A nanobody against a putative Se/S carrier protein-like domain

The starting design was a 118-residue nanobody that sat across a helix and the neighboring strands of a putative Se/S carrier protein-like domain-containing protein from Bacillota. All structures and binding effects described here were computed from models rather than measured. Numbering is sequential along each chain.

Target: MNSKEKNLFVTFYTTAEAMAIEQSCSDNNIEGKLVPVPRVLSAGCGVAWKGRPEDIDITTQILKDDDIEWEEITIL

Starting design: QVQLQESGGGLVQPGGSLRLSCAASGSVDNILIIGWYRQVPGKERELVATISDEGRTEFADSARGRFTISRGNAKNTVYLQMNNLKPEDTAVYYCWSLGSDEDGVQTWGQGTQVTVSS

In silico complex, binder last:
């Protein structure tokens, strides 16, 4: 637990939303990638954005600015 | 590593149909989602349709009702059946996949041109 690095995860209802956040984050030089949803989370499309915990505020703003719906944002 | 090869593009009249094929090879057991994007020159790539390893399908609003996506039986081939084609469907269509391991490897094909014109 203490040695485990945390990550920002955003889950989505559709693959289209997941691909949209990847493009938006790339355009804004926000580090991360799409990954299969971690087992502890249940997500509709099975795909999540995995990013840095410190980017939670900017990532949330990008989602709102680009009108991308998401299911859950969490740090694990 | 996955490789994707598209085929089936071409010139078709408005109202016509085309069937695109995407043959996946390599580490195909690691594909979580596979599908189709398209790109009109000067615009961003747009999702068209996807199908997951469990068979769940997804369509862009512009494609819903006109396009269907399916997998071959034991083969790692994905088909996009496009019906009632319109000039605005003209684009380069790319096969795309997302890997199922924790690294989430994405793969893109070379693209196949679809042109809908009189």

On the helix, binder Tyr37, Trp96 and Trp108 packed against target Met19, binder Leu47 and Glu58 met target Thr15 and Ala16, and binder Gln106 hydrogen-bonded to target Glu22. On the strands, binder Leu32 rested on target Pro36, binder Ile33 and Leu98 touched target Val47, and the backbone of binder Asp103 hydrogen-bonded to target Lys33. All substitutions were made in the binder.

Candidate 1. E58L+G104I was predicted to be deleterious. Glu58 in CDR2 had hydrogen-bonded to the side chain of target Thr15 and the backbone of Thr15 and Ala16, which a leucine side chain cannot do. Gly104 in CDR3 had only grazed target residues 34–36. The model could not place this variant with confidence.

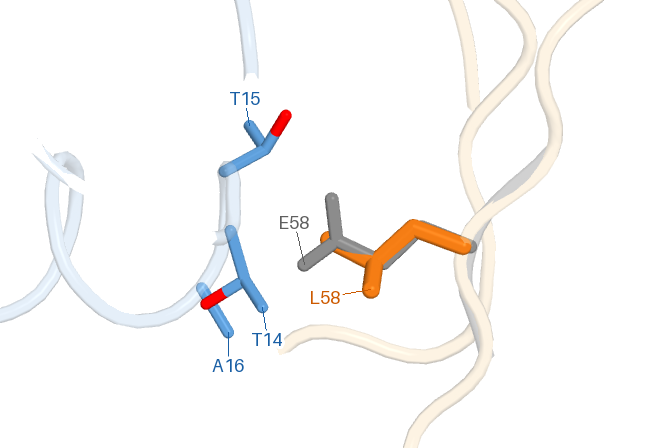
E58L near target Thr14, Thr15 and Ala16, overlaid on the earlier pose, with the old side chain gray, the new one orange and target residues blue. The close-ups each come from a single predicted structure, whose polar contacts are dashed; the text goes by what most predictions agree on, which may be fewer bonds.

Candidate 2. Predicted affinity was lower with L32W+D103M, and no reliable pose emerged. Tryptophan added bulk where CDR1 Leu32 met target Pro36, while methionine removed a charge from CDR3 beside target Lys33. Either could have been responsible.

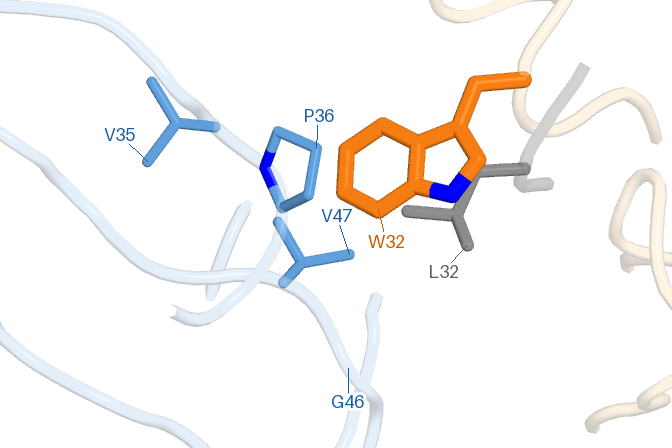
L32W near target Val35, Pro36 and Val47.

Candidate 3. W96Y+L98F was favored by the calculation and became the working design. In CDR3, Leu98 had packed only against target Val47, whereas Phe98 also covered Leu34, Val35 and Pro36, suggesting that a flat ring suited this nonpolar patch. Tyr96 kept the contact with target Met19 but lost Thr15. Binder Glu102 and Gly104 gained backbone hydrogen bonds to target Lys33, and binder Asp103 now packed against target Val35 and formed a salt bridge with target Lys50.

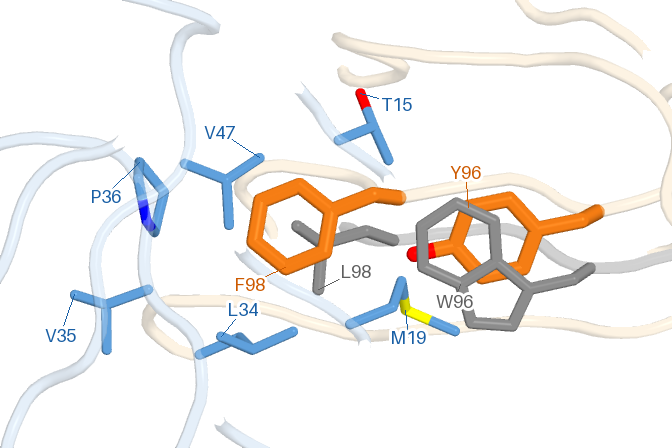
W96Y+L98F with target Thr15, Met19, Leu34, Val35, Pro36 and Val47.

Candidate 4. L32Q+D103T gave much lower predicted affinity and an uncertain pose. Glutamine put a polar amide where leucine had lain against target Pro36, and neutral threonine could not reproduce the salt bridge to target Lys50.

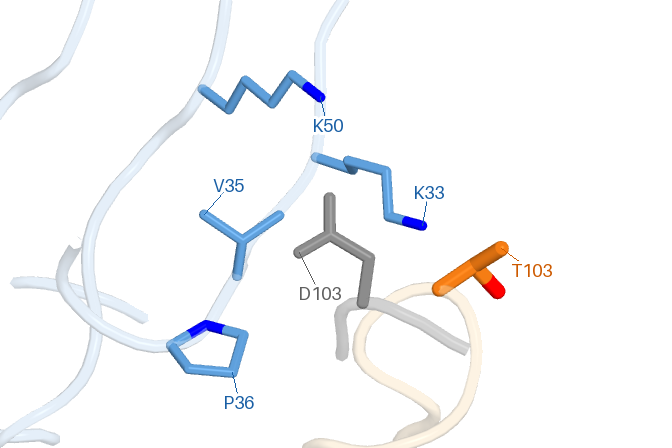
D103T near target Lys33, Val35 and Lys50.

Candidate 5. The calculation strongly disfavored L32Q+R56F, for which it found no dependable pose. Arg56 in CDR2 had only brushed target Cys45, so its contacts explained little. Loss of the leucine against target Pro36 was a possible cause shared with candidate 4.

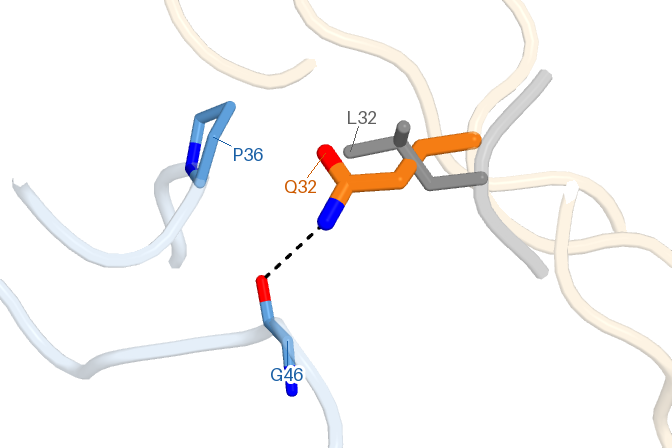
L32Q near target Pro36 and Gly46.

Candidate 6. D103F+Q106H was predicted to be very harmful, and the complex could not be modelled reliably. Phenylalanine removed the charge paired with target Lys50. Histidine, also in CDR3, may have lacked the reach or geometry with which Gln106 had hydrogen-bonded to target Glu22.

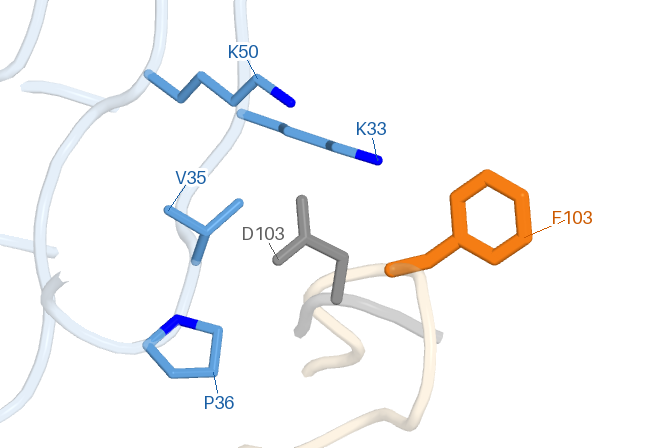
D103F near target Lys33, Val35 and Lys50.

Candidate 7. With L32G+D103L, predicted affinity was far lower and placement was unresolved. Glycine left no side chain to cover target Pro36. Leucine is close to aspartate in shape but offered target Lys50 no countercharge.

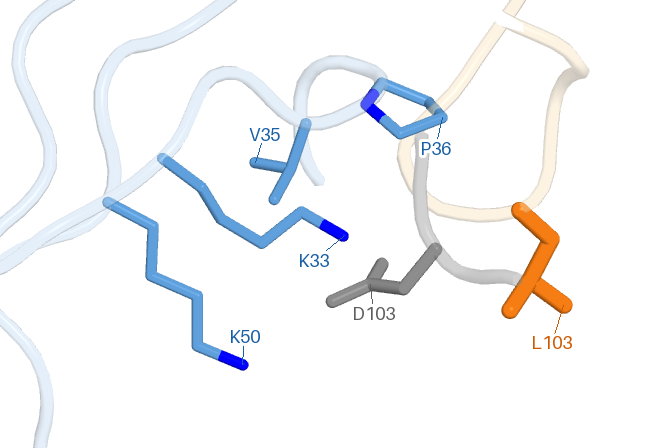
D103L near target Lys33, Val35 and Lys50, overlaid on the earlier pose.

Candidate 8. D103Y+G104Y was strongly disfavored by the calculation, which produced no trustworthy pose. Both replaced residues had made backbone hydrogen bonds to target Lys33. Two adjacent rings may have distorted this close approach, besides removing the salt bridge to target Lys50.

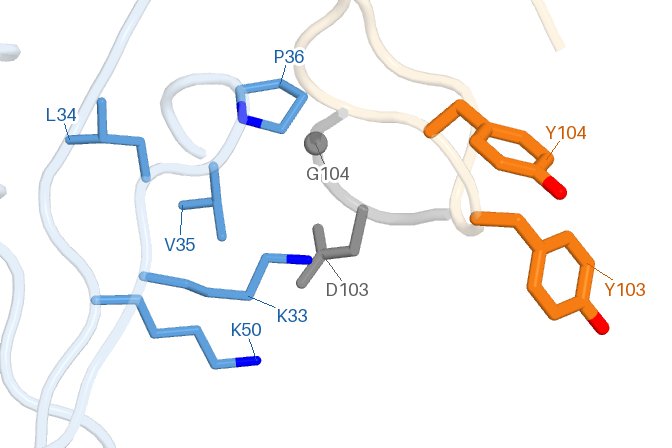
D103Y+G104Y near target Lys33, Leu34, Val35 and Lys50, overlaid on the earlier pose.

Candidate 9. L32I+E58S was predicted to be highly deleterious and left the pose in doubt. Isoleucine retained nonpolar character at the position facing target Pro36 but changed its branching. Serine was probably too short to replace the hydrogen bonds from Glu58 to target Thr15 and Ala16.

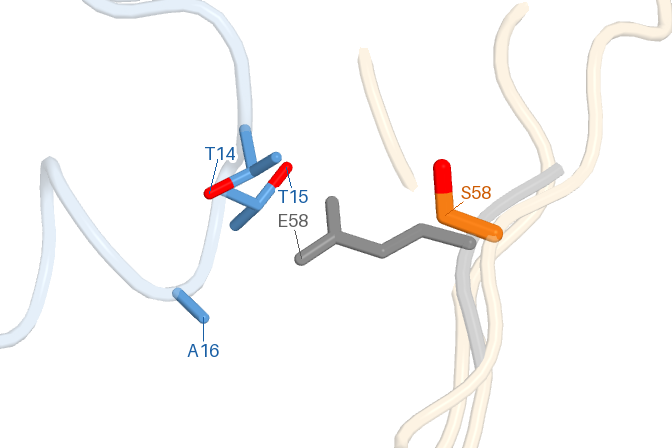
E58S near target Thr14, Thr15 and Ala16, overlaid on the earlier pose.

Candidate 10. Predicted affinity was much higher with Y96W+D101E, which became the working design and retained Phe98. The restored Trp96 packed against both Thr15 and Met19 of the target, where tyrosine had reached only Met19. Binder Gln106 also gained packing against that methionine. Neither residue at CDR3 position 101 made a lasting target contact. The larger ring was thus a plausible explanation, although an indirect effect of Glu101 could not be excluded.

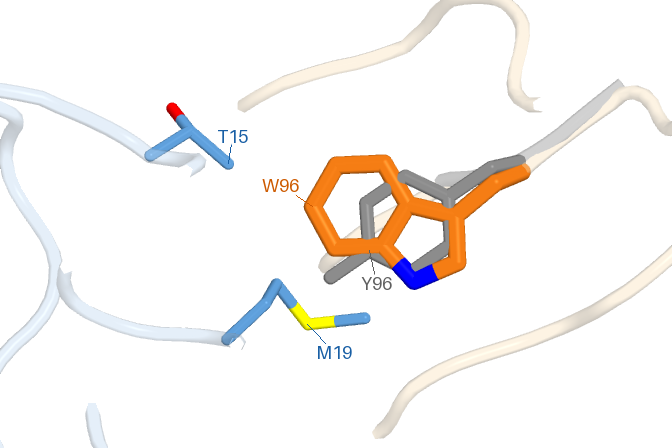
Y96W with target Thr15 and Met19.

Candidate 11. T50R+Q106P was predicted to be severely harmful, with no well-defined pose. Thr50 in CDR2 had lightly touched target Thr15, and a long, charged arginine may have crowded that spot. Proline constrained the backbone and removed the amide of Gln106, which had lain against target Met19 and bonded to Glu22.

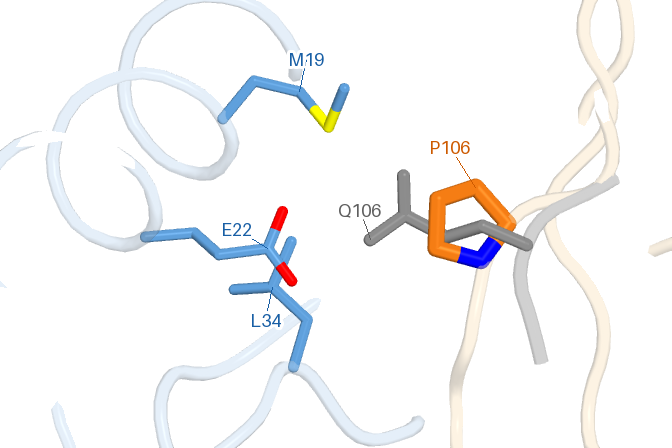
Q106P near target Met19 and Glu22, overlaid on the earlier pose.

Candidate 12. S100V+G104T was heavily disfavored by the calculation. In CDR3, Val100 packed against target Pro36, which serine had only grazed, and Thr104 packed against target Leu34 and hydrogen-bonded to its backbone. However, binder residues 102–104 all lost their backbone hydrogen bonds to target Lys33, and Asp103 left target Val35. The new contacts, including a salt bridge from Asp103 to Lys33, apparently did not compensate.

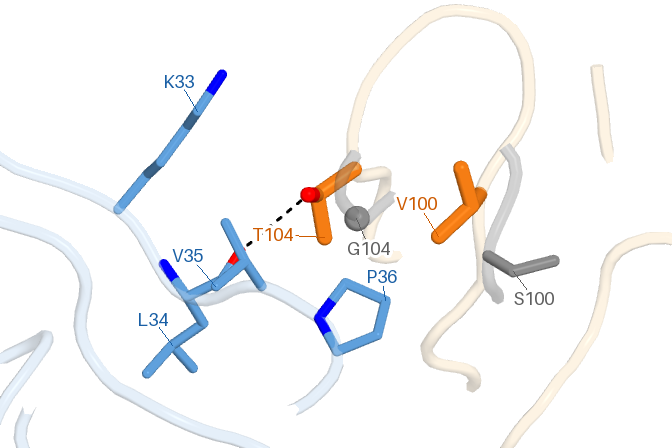
S100V+G104T with target Lys33, Leu34, Val35 and Pro36.

Candidate 13. Predicted affinity was far lower for F98W+D103V, whose position on the target was uncertain. Tryptophan may have overfilled the patch that Phe98 covered around target Leu34 and Val47, but valine also removed the charge facing target Lys50.

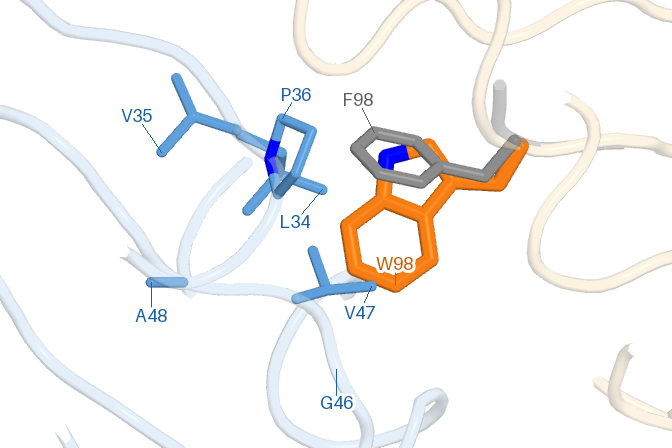
F98W near target Leu34, Val35, Pro36 and Val47, overlaid on the earlier pose.

Candidate 14. S100F+G104L was predicted to be strongly deleterious and could not be placed reliably. It replaced two small residues, one near target Pro36 and one bonded to target Lys33. The added bulk may have kept CDR3 from lying against the strand.

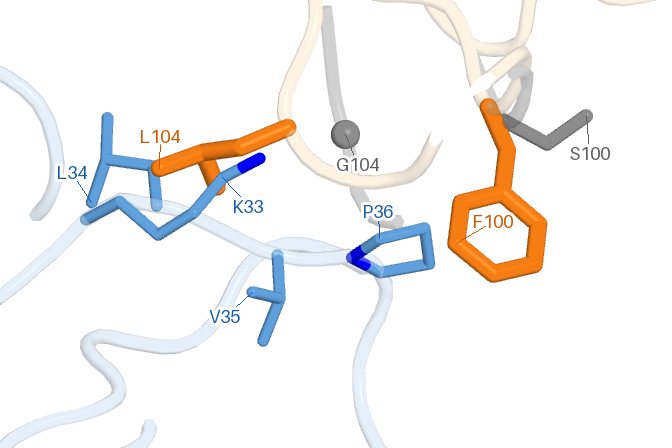
S100F+G104L near target Lys33, Leu34, Val35 and Pro36, overlaid on the earlier pose.

Candidate 15. The calculation disfavored S100N+Q106L. Asn100 gained packing against target Pro36, and Leu106 kept the contact with target Met19 but lost the hydrogen bond to Glu22. That loss suggested that nonpolar packing alone was not enough at position 106.

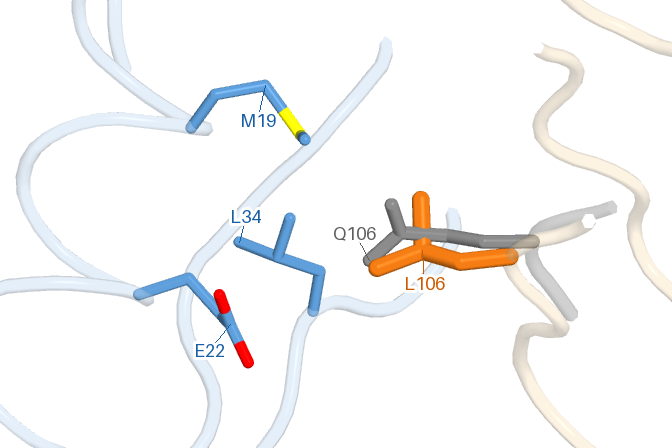
Q106L with target Met19, Glu22 and Leu34.

Candidate 16. R56K+F98L had much lower predicted affinity, and no pose could be assigned with confidence. In the working design, Arg56 hydrogen-bonded to the backbone of target Tyr13, which the shorter lysine might not reach. Returning to leucine also removed the ring spanning target Leu34, Val35, Pro36 and Val47.

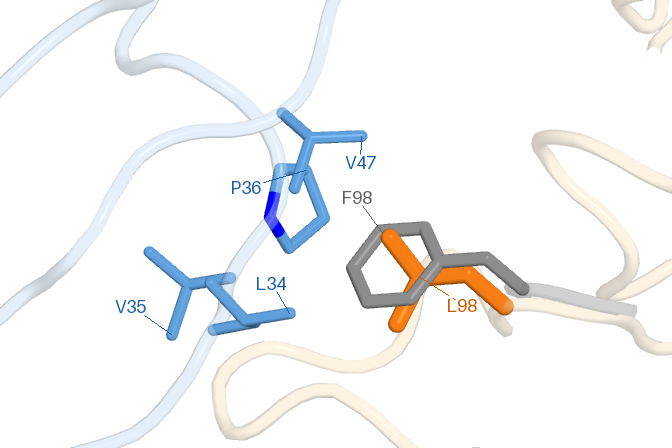
F98L near target Leu34, Val35, Pro36 and Val47.

Candidate 17. I33F+G104A was predicted to be very harmful. In CDR1, Phe33 packed against target Thr15, Cys45, Gly46 and Val47, a surface that isoleucine had only skimmed in the working design. Ala104, however, made no persistent contact, losing the bond to target Lys33. Binder Leu47 lost target Thr15, and binder Arg56 and Glu102 lost their hydrogen bonds to target Tyr13 and Lys33, suggesting that the binder had shifted.

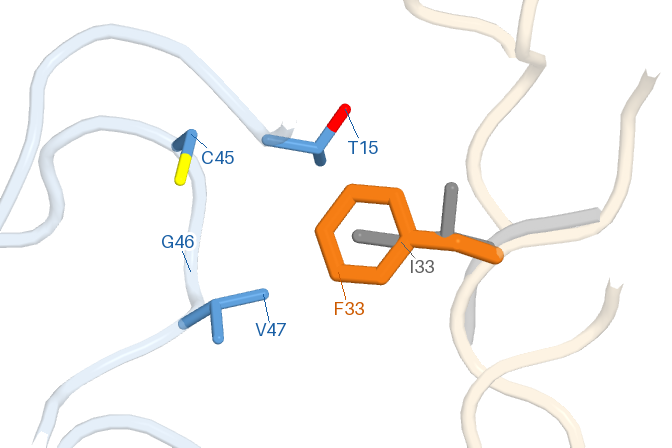
I33F with target Thr15, Cys45, Gly46 and Val47.

Candidate 18. I33Y+D103E was strongly disfavored by the calculation. Tyr33 packed against target Thr15 and Val47 and hydrogen-bonded to the backbone of Gly46. Glu103 kept its backbone bond to target Lys33, but its salt bridge moved there from Lys50 and it no longer packed against Val35. Binder Leu47, Arg56 and Glu102 lost the same contacts as in candidate 17, so a ring at binder position 33 may have displaced both variants.

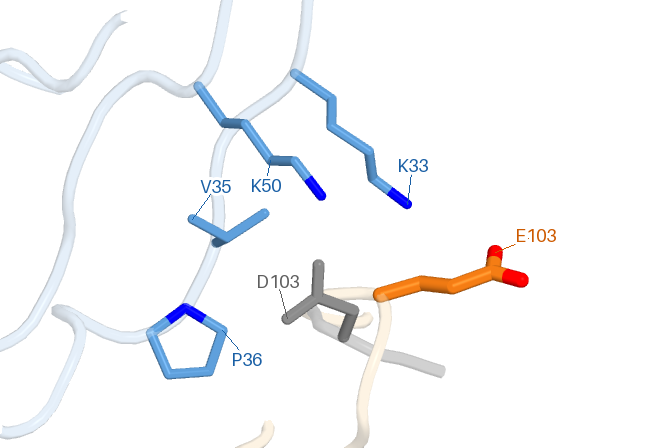
D103E with target Lys33, Val35 and Lys50.

Candidate 19. Predicted affinity was far lower with E58Q+D103I, and the pose was unreliable. Glutamine kept the length of Glu58 but not its charge, probably weakening the hydrogen bonds to target Thr15 and Ala16. Isoleucine removed the partner of target Lys50.

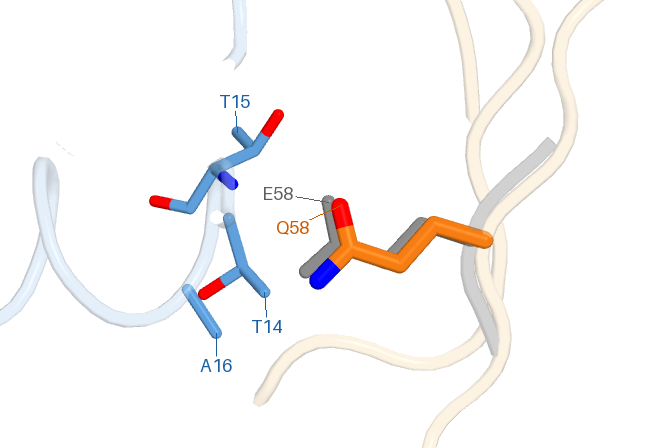
E58Q near target Thr14, Thr15 and Ala16, overlaid on the earlier pose.

Candidate 10 was the best design overall. It differed from the start by L98F+D101E and had a confidently modelled interface and much higher predicted affinity.

Final design: QVQLQESGGGLVQPGGSLRLSCAASGSVDNILIIGWYRQVPGKERELVATISDEGRTEFADSARGRFTISRGNAKNTVYLQMNNLKPEDTAVYYCWSFGSEEDGVQTWGQGTQVTVSS

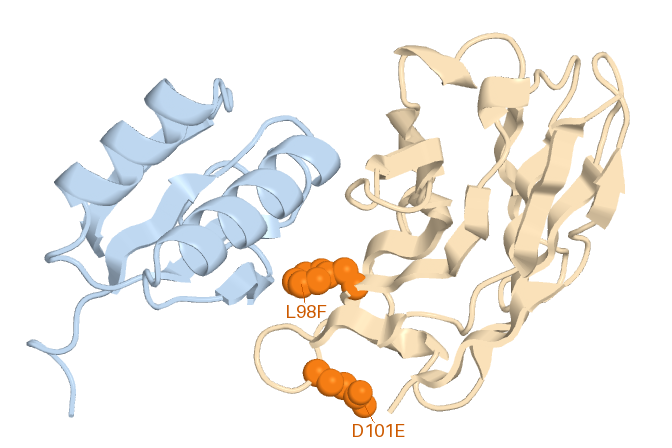
The final complex, with the target pale blue, the binder pale orange and side chains that differ from the start as orange spheres.

Because substitutions came in pairs, preferences at single positions remained inferences. The predictions favored aromatic cover of two target patches: binder Trp96, supported by Tyr37 and Trp108, around Met19, and binder Phe98 over Leu34, Val35, Pro36 and Val47, with binder Leu32 also on Pro36. They favored specific polar partners as well, namely binder Glu58 for target Thr15 and Ala16, binder Gln106 for target Glu22, and the short acid of binder Asp103 for target Lys50. Glycine at binder position 104 appeared to let the CDR3 backbone bond to target Lys33. The calculation disfavored every candidate that replaced Leu32, Glu58, Asp103, Gly104 or Gln106, or enlarged binder positions 33 or 100, even where the new side chain made additional contacts.